A tyrosine on a loop of the target, an N-6 DNA methylase, sits where both helices of a 77-residue minibinder can reach it. All structures and outcomes here are computed, so experiments could tell a different story.

Target sequence: MNSKIALICEGSSEQAIMQVLLEHNALKFSKEDLLEDSIIRCRNGRKFAREYLGKTFDFKVNVCRILDSKVENFKIPKEYVSKVNGAPYNFITSPEIEILYILLHGDYQKYTNKYKSQVKPSEFVRQNYNDVSNVKSYNENYNFWDSHFMQLRKVLVQYKSNTKNSGYCIADLLR

Starting binder: GDEEDEEDEEVEEELEFLDRLEAQAVRANRQELAQAEAKSPGGSSAEQLQLLLPYAARQQLIREEFDELREEIRRRQ

That tyrosine, Y168, meets binder N29, R30 and L33 from helix 1, and L52, Y55 and Q59 from helix 2. The second helix also lies against target K28, F29, Y89 and F91. Each candidate is made from, and compared with, the best design so far, called the template.

## Candidate 1: R27V/R63M

What happens when two peripheral arginines become hydrophobic?

Prediction: R27V/R63M ranks about the same, and the template stays. The arginines only graze the target, whereas binder V27 rests against target N165 and M63 against target K70, to no evident advantage.

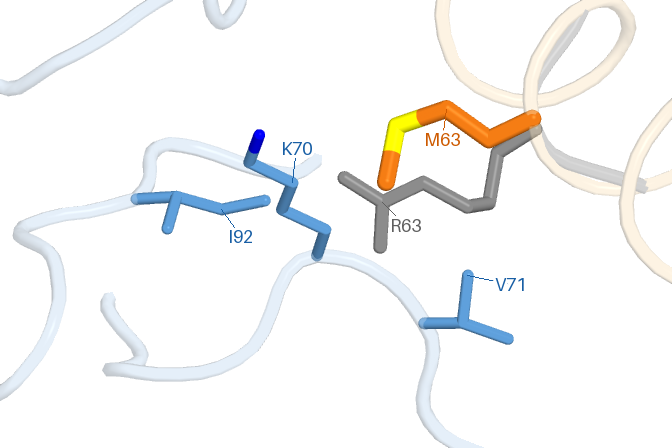
R63M near target K70, V71 and I92, with the old side chain gray, the new one orange and the target's residues blue. In every panel, a dashed line is a polar contact in that particular model; only those that persist from model to model count as bonds in the text.

## Candidate 2: A23S/L53V

How do a serine in helix 1 and a valine in helix 2 fare?

Prediction: A23S/L53V ranks far worse. Binder L53 normally leans on target Y89, while A23 hardly reaches target N165. Shortening the leucine is the likelier cause, but no reliable complex emerges to check this.

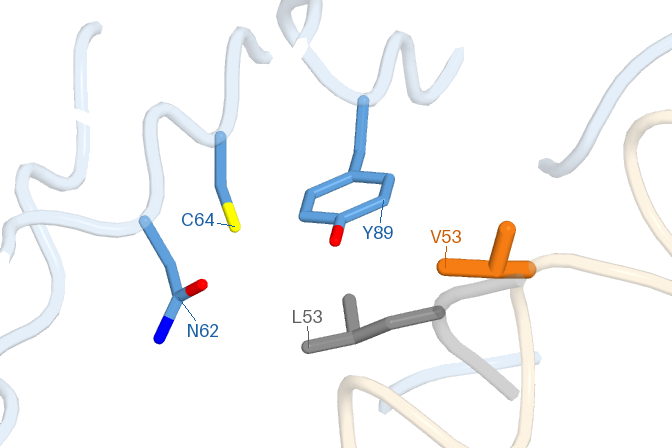
L53V beside target N62, C64 and Y89.

## Candidate 3: L49I/L53A

What if two helix 2 leucines become isoleucine and alanine?

Prediction: L49I/L53A is predicted to be strongly deleterious, and the binder's placement becomes uncertain. The leucines cover target K28, F29 and Y89, so reshaping one and trimming the other may break up a hydrophobic stripe.

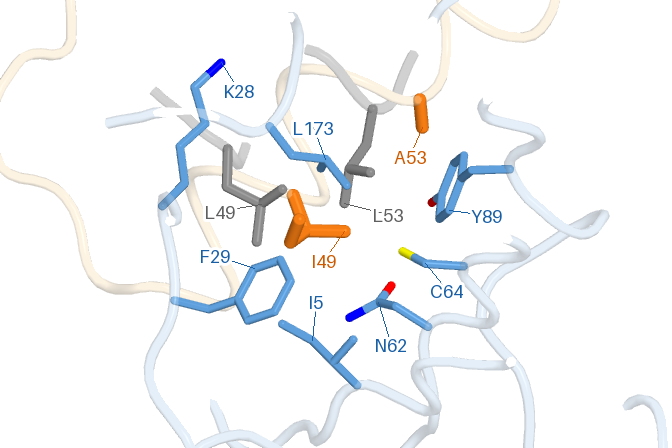
L49I/L53A with target K28, F29 and Y89.

## Candidate 4: R30F/Q59G

What do phenylalanine and glycine do beside the target's tyrosine loop?

Prediction: R30F/Q59G ranks far worse, with no dependable bound structure. In the template, binder R30 forms a salt bridge with target D172 and a hydrogen bond to the G167 backbone, while binder Q59 lies against target G167 and Y168. Phenylalanine cannot supply those polar bonds, and glycine may loosen the helix.

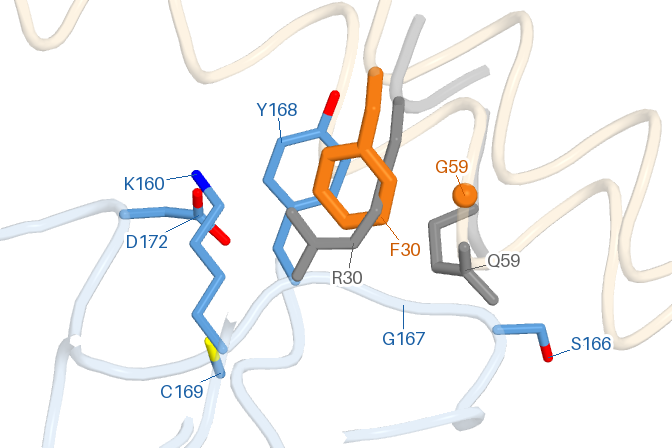
R30F/Q59G near target G167, Y168 and D172.

## Candidate 5: L33I/Y55A

How does the design respond to changing two neighbors of target Y168?

Prediction: With L33I/Y55A, the modelled interface deteriorates sharply. Binder L33 and Y55 both touch that tyrosine, and the changes may leave its ring less enclosed, though the binder cannot be placed well enough to tell.

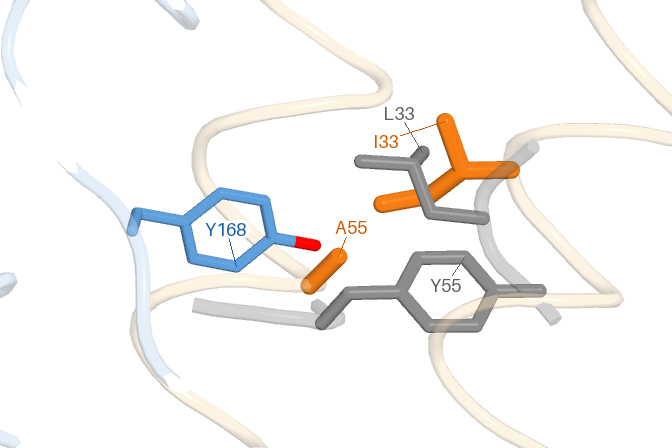
L33I/Y55A around target Y168.

## Candidate 6: R30F/L33R

What if the arginine moves one turn along helix 1, leaving phenylalanine behind?

Prediction: R30F/L33R ranks far worse. Binder F30 spreads along target N165 to Y168, and R33 takes over the salt bridge to target D172. The new arginine sits near both K28 and K160 of the target, so repulsion may offset that bridge.

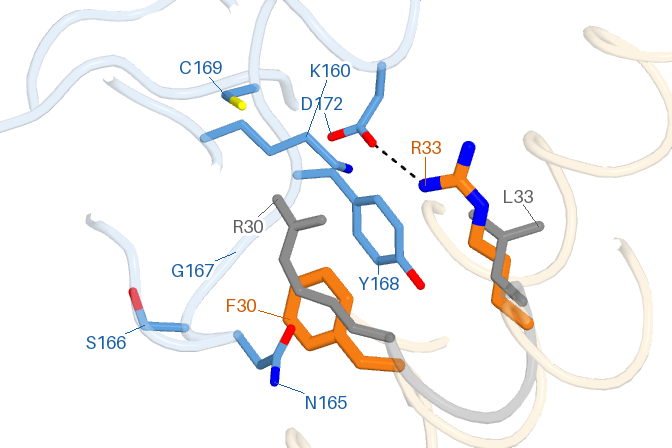
R30F/L33R with target K160, Y168 and D172.

## Candidate 7: N29E/L53A

What comes of pairing a new glutamate with alanine at position 53?

Prediction: N29E/L53A is predicted to be highly deleterious, leaving no convincing binding mode. Binder N29 had a backbone hydrogen bond with target Y168, which may be disturbed, and alanine offers target Y89 much less surface than leucine.

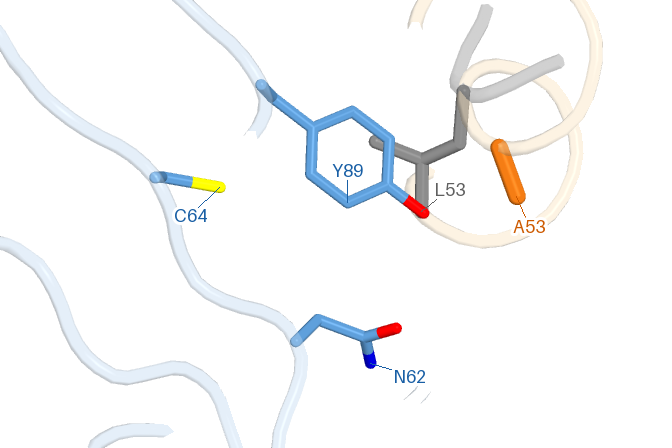
L53A facing target N62, C64 and Y89.

## Candidate 8: L33A/L53F

Suppose one leucine shrinks while another grows?

Prediction: L33A/L53F ranks worse. Binder F53 keeps target Y89 and adds I5, N62 and C64, but binder A33 nearly loses touch with target Y168. That loss may outweigh the gain, although neither change is tested alone.

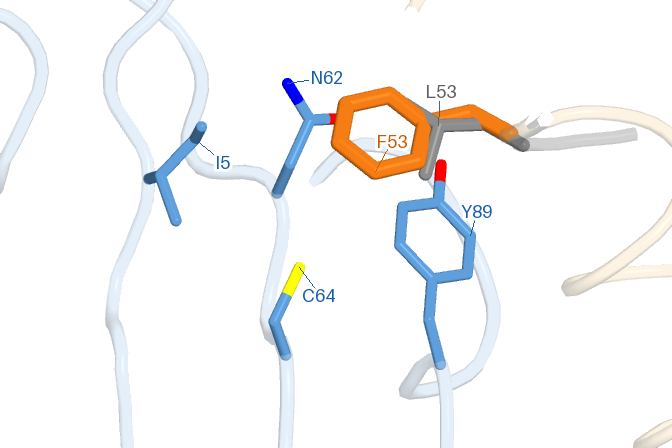
L53F among target I5, N62, C64 and Y89.

## Candidate 9: V26F/S45D

What about a ring in helix 1 and an acid in helix 2?

Prediction: The modelled interface improves, and V26F/S45D becomes the template. Binder D45 keeps serine's contact with target K28 and adds a salt bridge to R175. Binder F26 only brushes target N165 and S166, where valine rested on S166, so the charge pair is the more plausible contributor. Elsewhere, binder R30 loses its hydrogen bond to target G167.

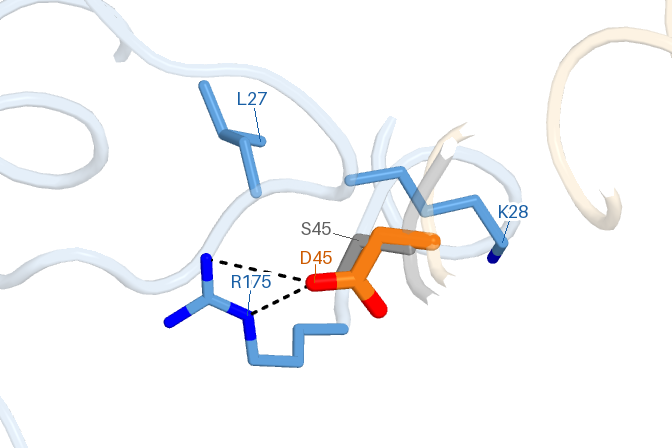
S45D next to target L27, K28 and R175.

## Candidate 10: N29L/L53S

What if a polar position turns hydrophobic, and a hydrophobic one polar?

Prediction: N29L/L53S ranks far worse than the new template and yields no trustworthy complex. Binder N29 now scarcely meets target Y168, while L53 sits against target N62 and Y89. A small, polar serine probably fills that space poorly.

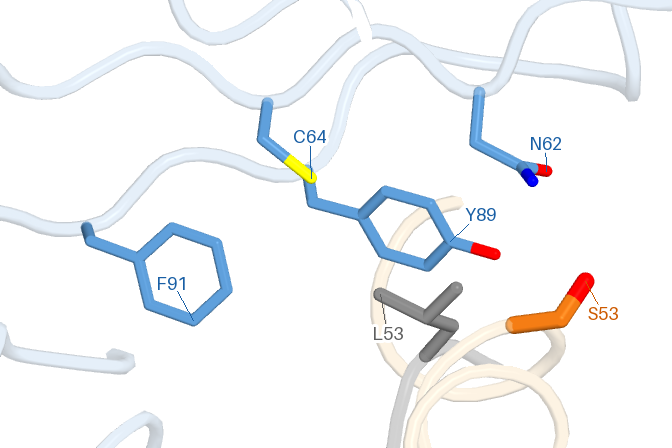
L53S opposite target N62, C64, Y89 and F91.

## Candidate 11: L33M/A56F

How do methionine and phenylalanine sit around target Y168?

Prediction: The modelled interface deteriorates greatly with L33M/A56F. Binder M33 still touches the tyrosine, and F56 adds target D172 and L173 to alanine's contacts. However, binder L52 loses target F91, and binder Q48 and L49 lose target K28, suggesting that the large ring displaces its neighbors.

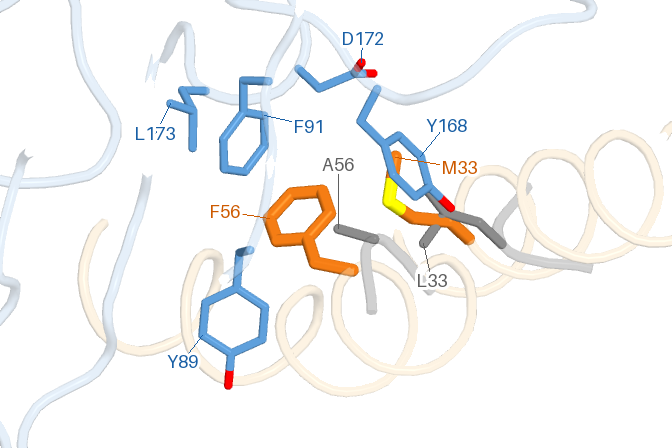
L33M/A56F with target Y89, F91, Y168, D172 and L173.

## Candidate 12: D45E/Q48D

What follows from lengthening one acid and adding another?

Prediction: D45E/Q48D is predicted to be strongly deleterious. Binder E45 retains the salt bridge to target R175, and D48 meets target K28 as glutamine did. The contacts do not explain the drop.

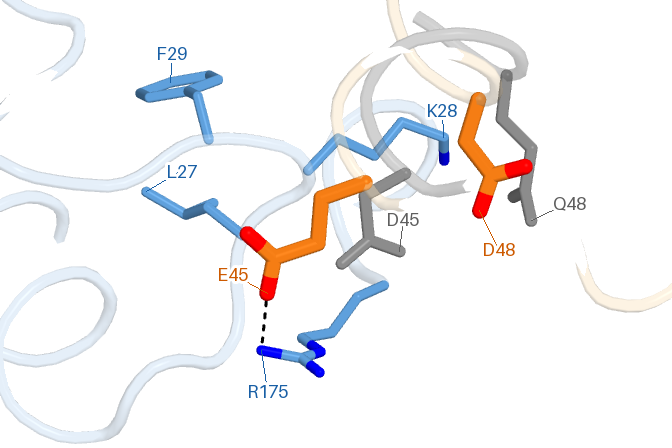
D45E/Q48D beside target K28, F29 and R175.

## Candidate 13: R30K/L49V

How do two chemically conservative changes compare with the template?

Prediction: R30K/L49V ranks far worse, with the binder's position unresolved. Lysine keeps the charge but may not engage target D172 as arginine does, and valine has less reach than leucine toward target K28 and F29. Either could be responsible.

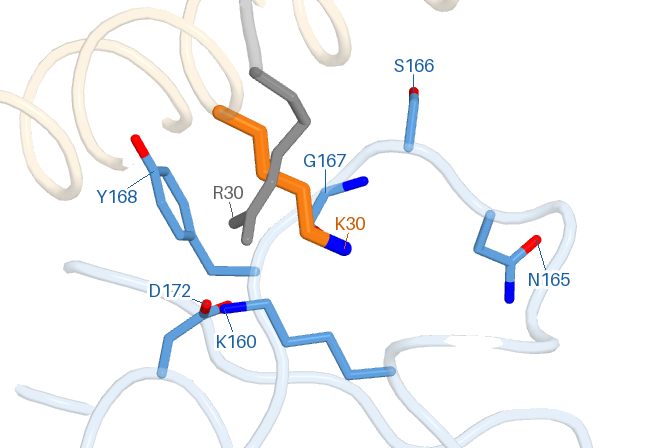
R30K near target K160, Y168 and D172.

## Candidate 14: F26E/L52F

What if position 26 gives up a ring and position 52 gains one?

Prediction: Under F26E/L52F, the modelled interface deteriorates severely, and no credible complex remains. Binder F26 had little contact to lose, whereas L52 nestles among target F91, Y168 and D172. Phenylalanine may be too bulky there.

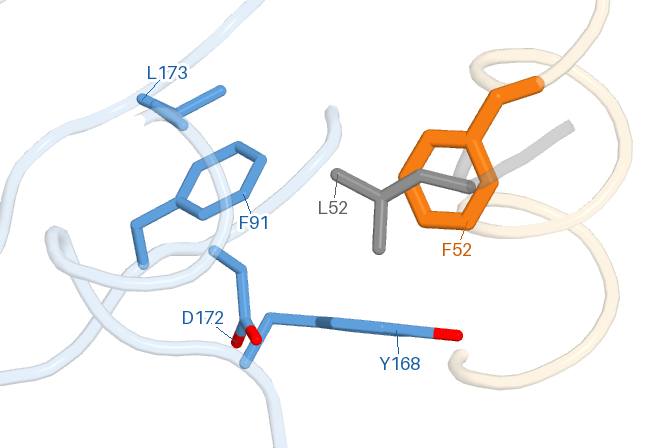
L52F among target F91, Y168, D172 and L173.

## Candidate 15: R30L/Q50N

What does leucine at position 30 do, alongside a shorter amide at 50?

Prediction: R30L/Q50N ranks far worse. Binder L30 still lies against target N165 and Y168, but the salt bridge to D172 is gone. Binder position 50 has no lasting target contact before or after, which points to the missing bridge.

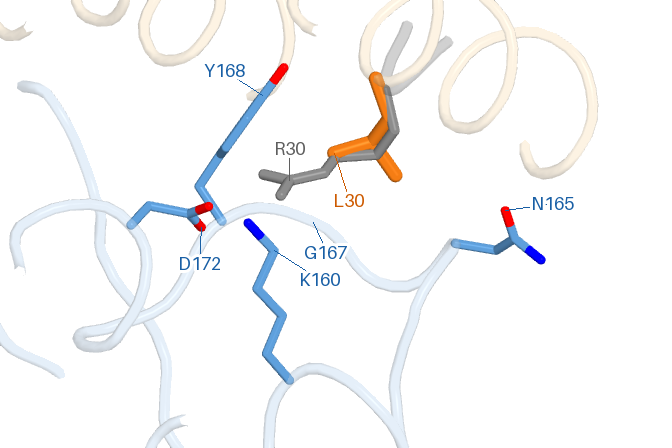
R30L with target N165, Y168 and D172.

## Candidate 16: L49F/A56V

What happens when two hydrophobic side chains on helix 2 grow?

Prediction: L49F/A56V is predicted to be beneficial and becomes the template. Binder F49 keeps leucine's contacts with target K28 and F29 and extends to I5, C64 and L173, apparently filling a hydrophobic pocket. Binder V56 meets target Y89, F91 and Y168, as alanine did. Binder R27, R30 and Q59 also gain hydrogen bonds to the tyrosine loop, so the credit may be shared.

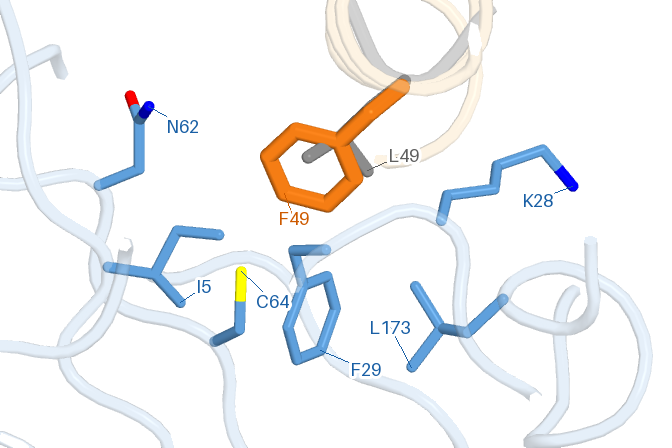
L49F with target I5, K28, F29, C64 and L173.

## Candidate 17: D8S/A23R

What is the effect of making helix 1 less negative?

Prediction: D8S/A23R is predicted to be neutral, so the template stands. Binder position 8 makes no consistent target contact either way. Binder R23 touches target N165 just as alanine did, while binder R27 loses its hydrogen bond to that residue.

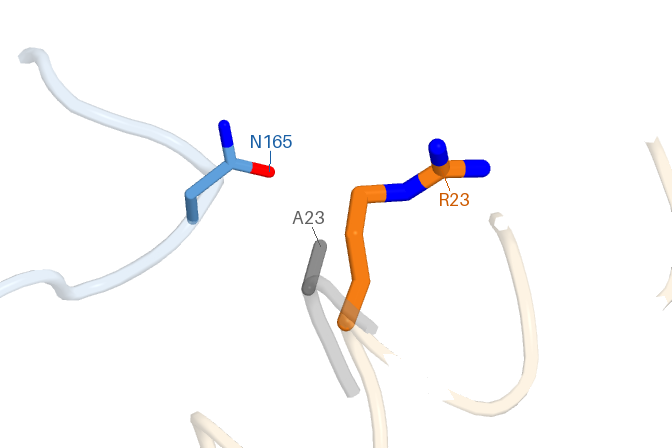
A23R beside target N165.

## What this target wants

The best design overall is candidate 16, which carries V26F/S45D/L49F/A56V. It ranks better than the start, and its interface is confidently predicted.

Final binder: GDEEDEEDEEVEEELEFLDRLEAQAFRANRQELAQAEAKSPGGSDAEQFQLLLPYVARQQLIREEFDELREEIRRRQ

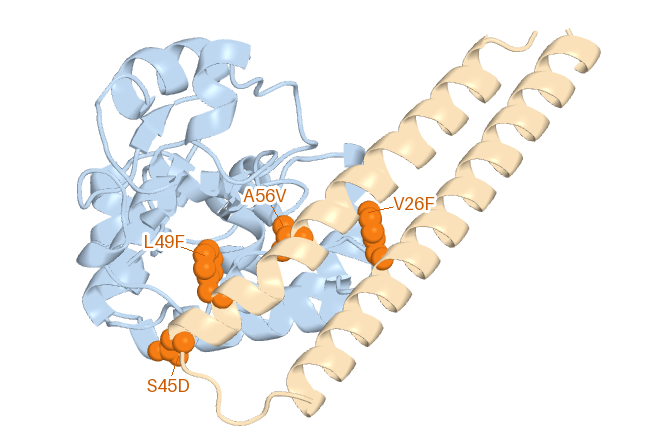
The final complex, with the target pale blue, the binder pale orange and side chains that differ from the start as orange spheres.

Because the changes come in pairs, lessons about single positions are inferences. The predictions favor a closely fitted hydrophobic face on binder helix 2: phenylalanine at 49 reaching toward target I5, C64 and L173, leucines at 52 and 53 against target F91 and Y89, and a compact alanine or valine at 56. They also favor keeping target Y168 enclosed by binder L33, Y55 and Q59. Two salt bridges complete the modelled interface, from binder R30 to target D172 and from binder D45 to target R175.

The changes to avoid, on these predictions, are replacing binder R30, even with lysine, shrinking L53, or trimming the side chains around target Y168. Candidates with isoleucine or valine at binder position 49, phenylalanine at 52 or 56, or the D45E/Q48D pair also rank far worse. Extra bulk appears to be favored only where it reaches new target surface while leaving neighboring contacts in place.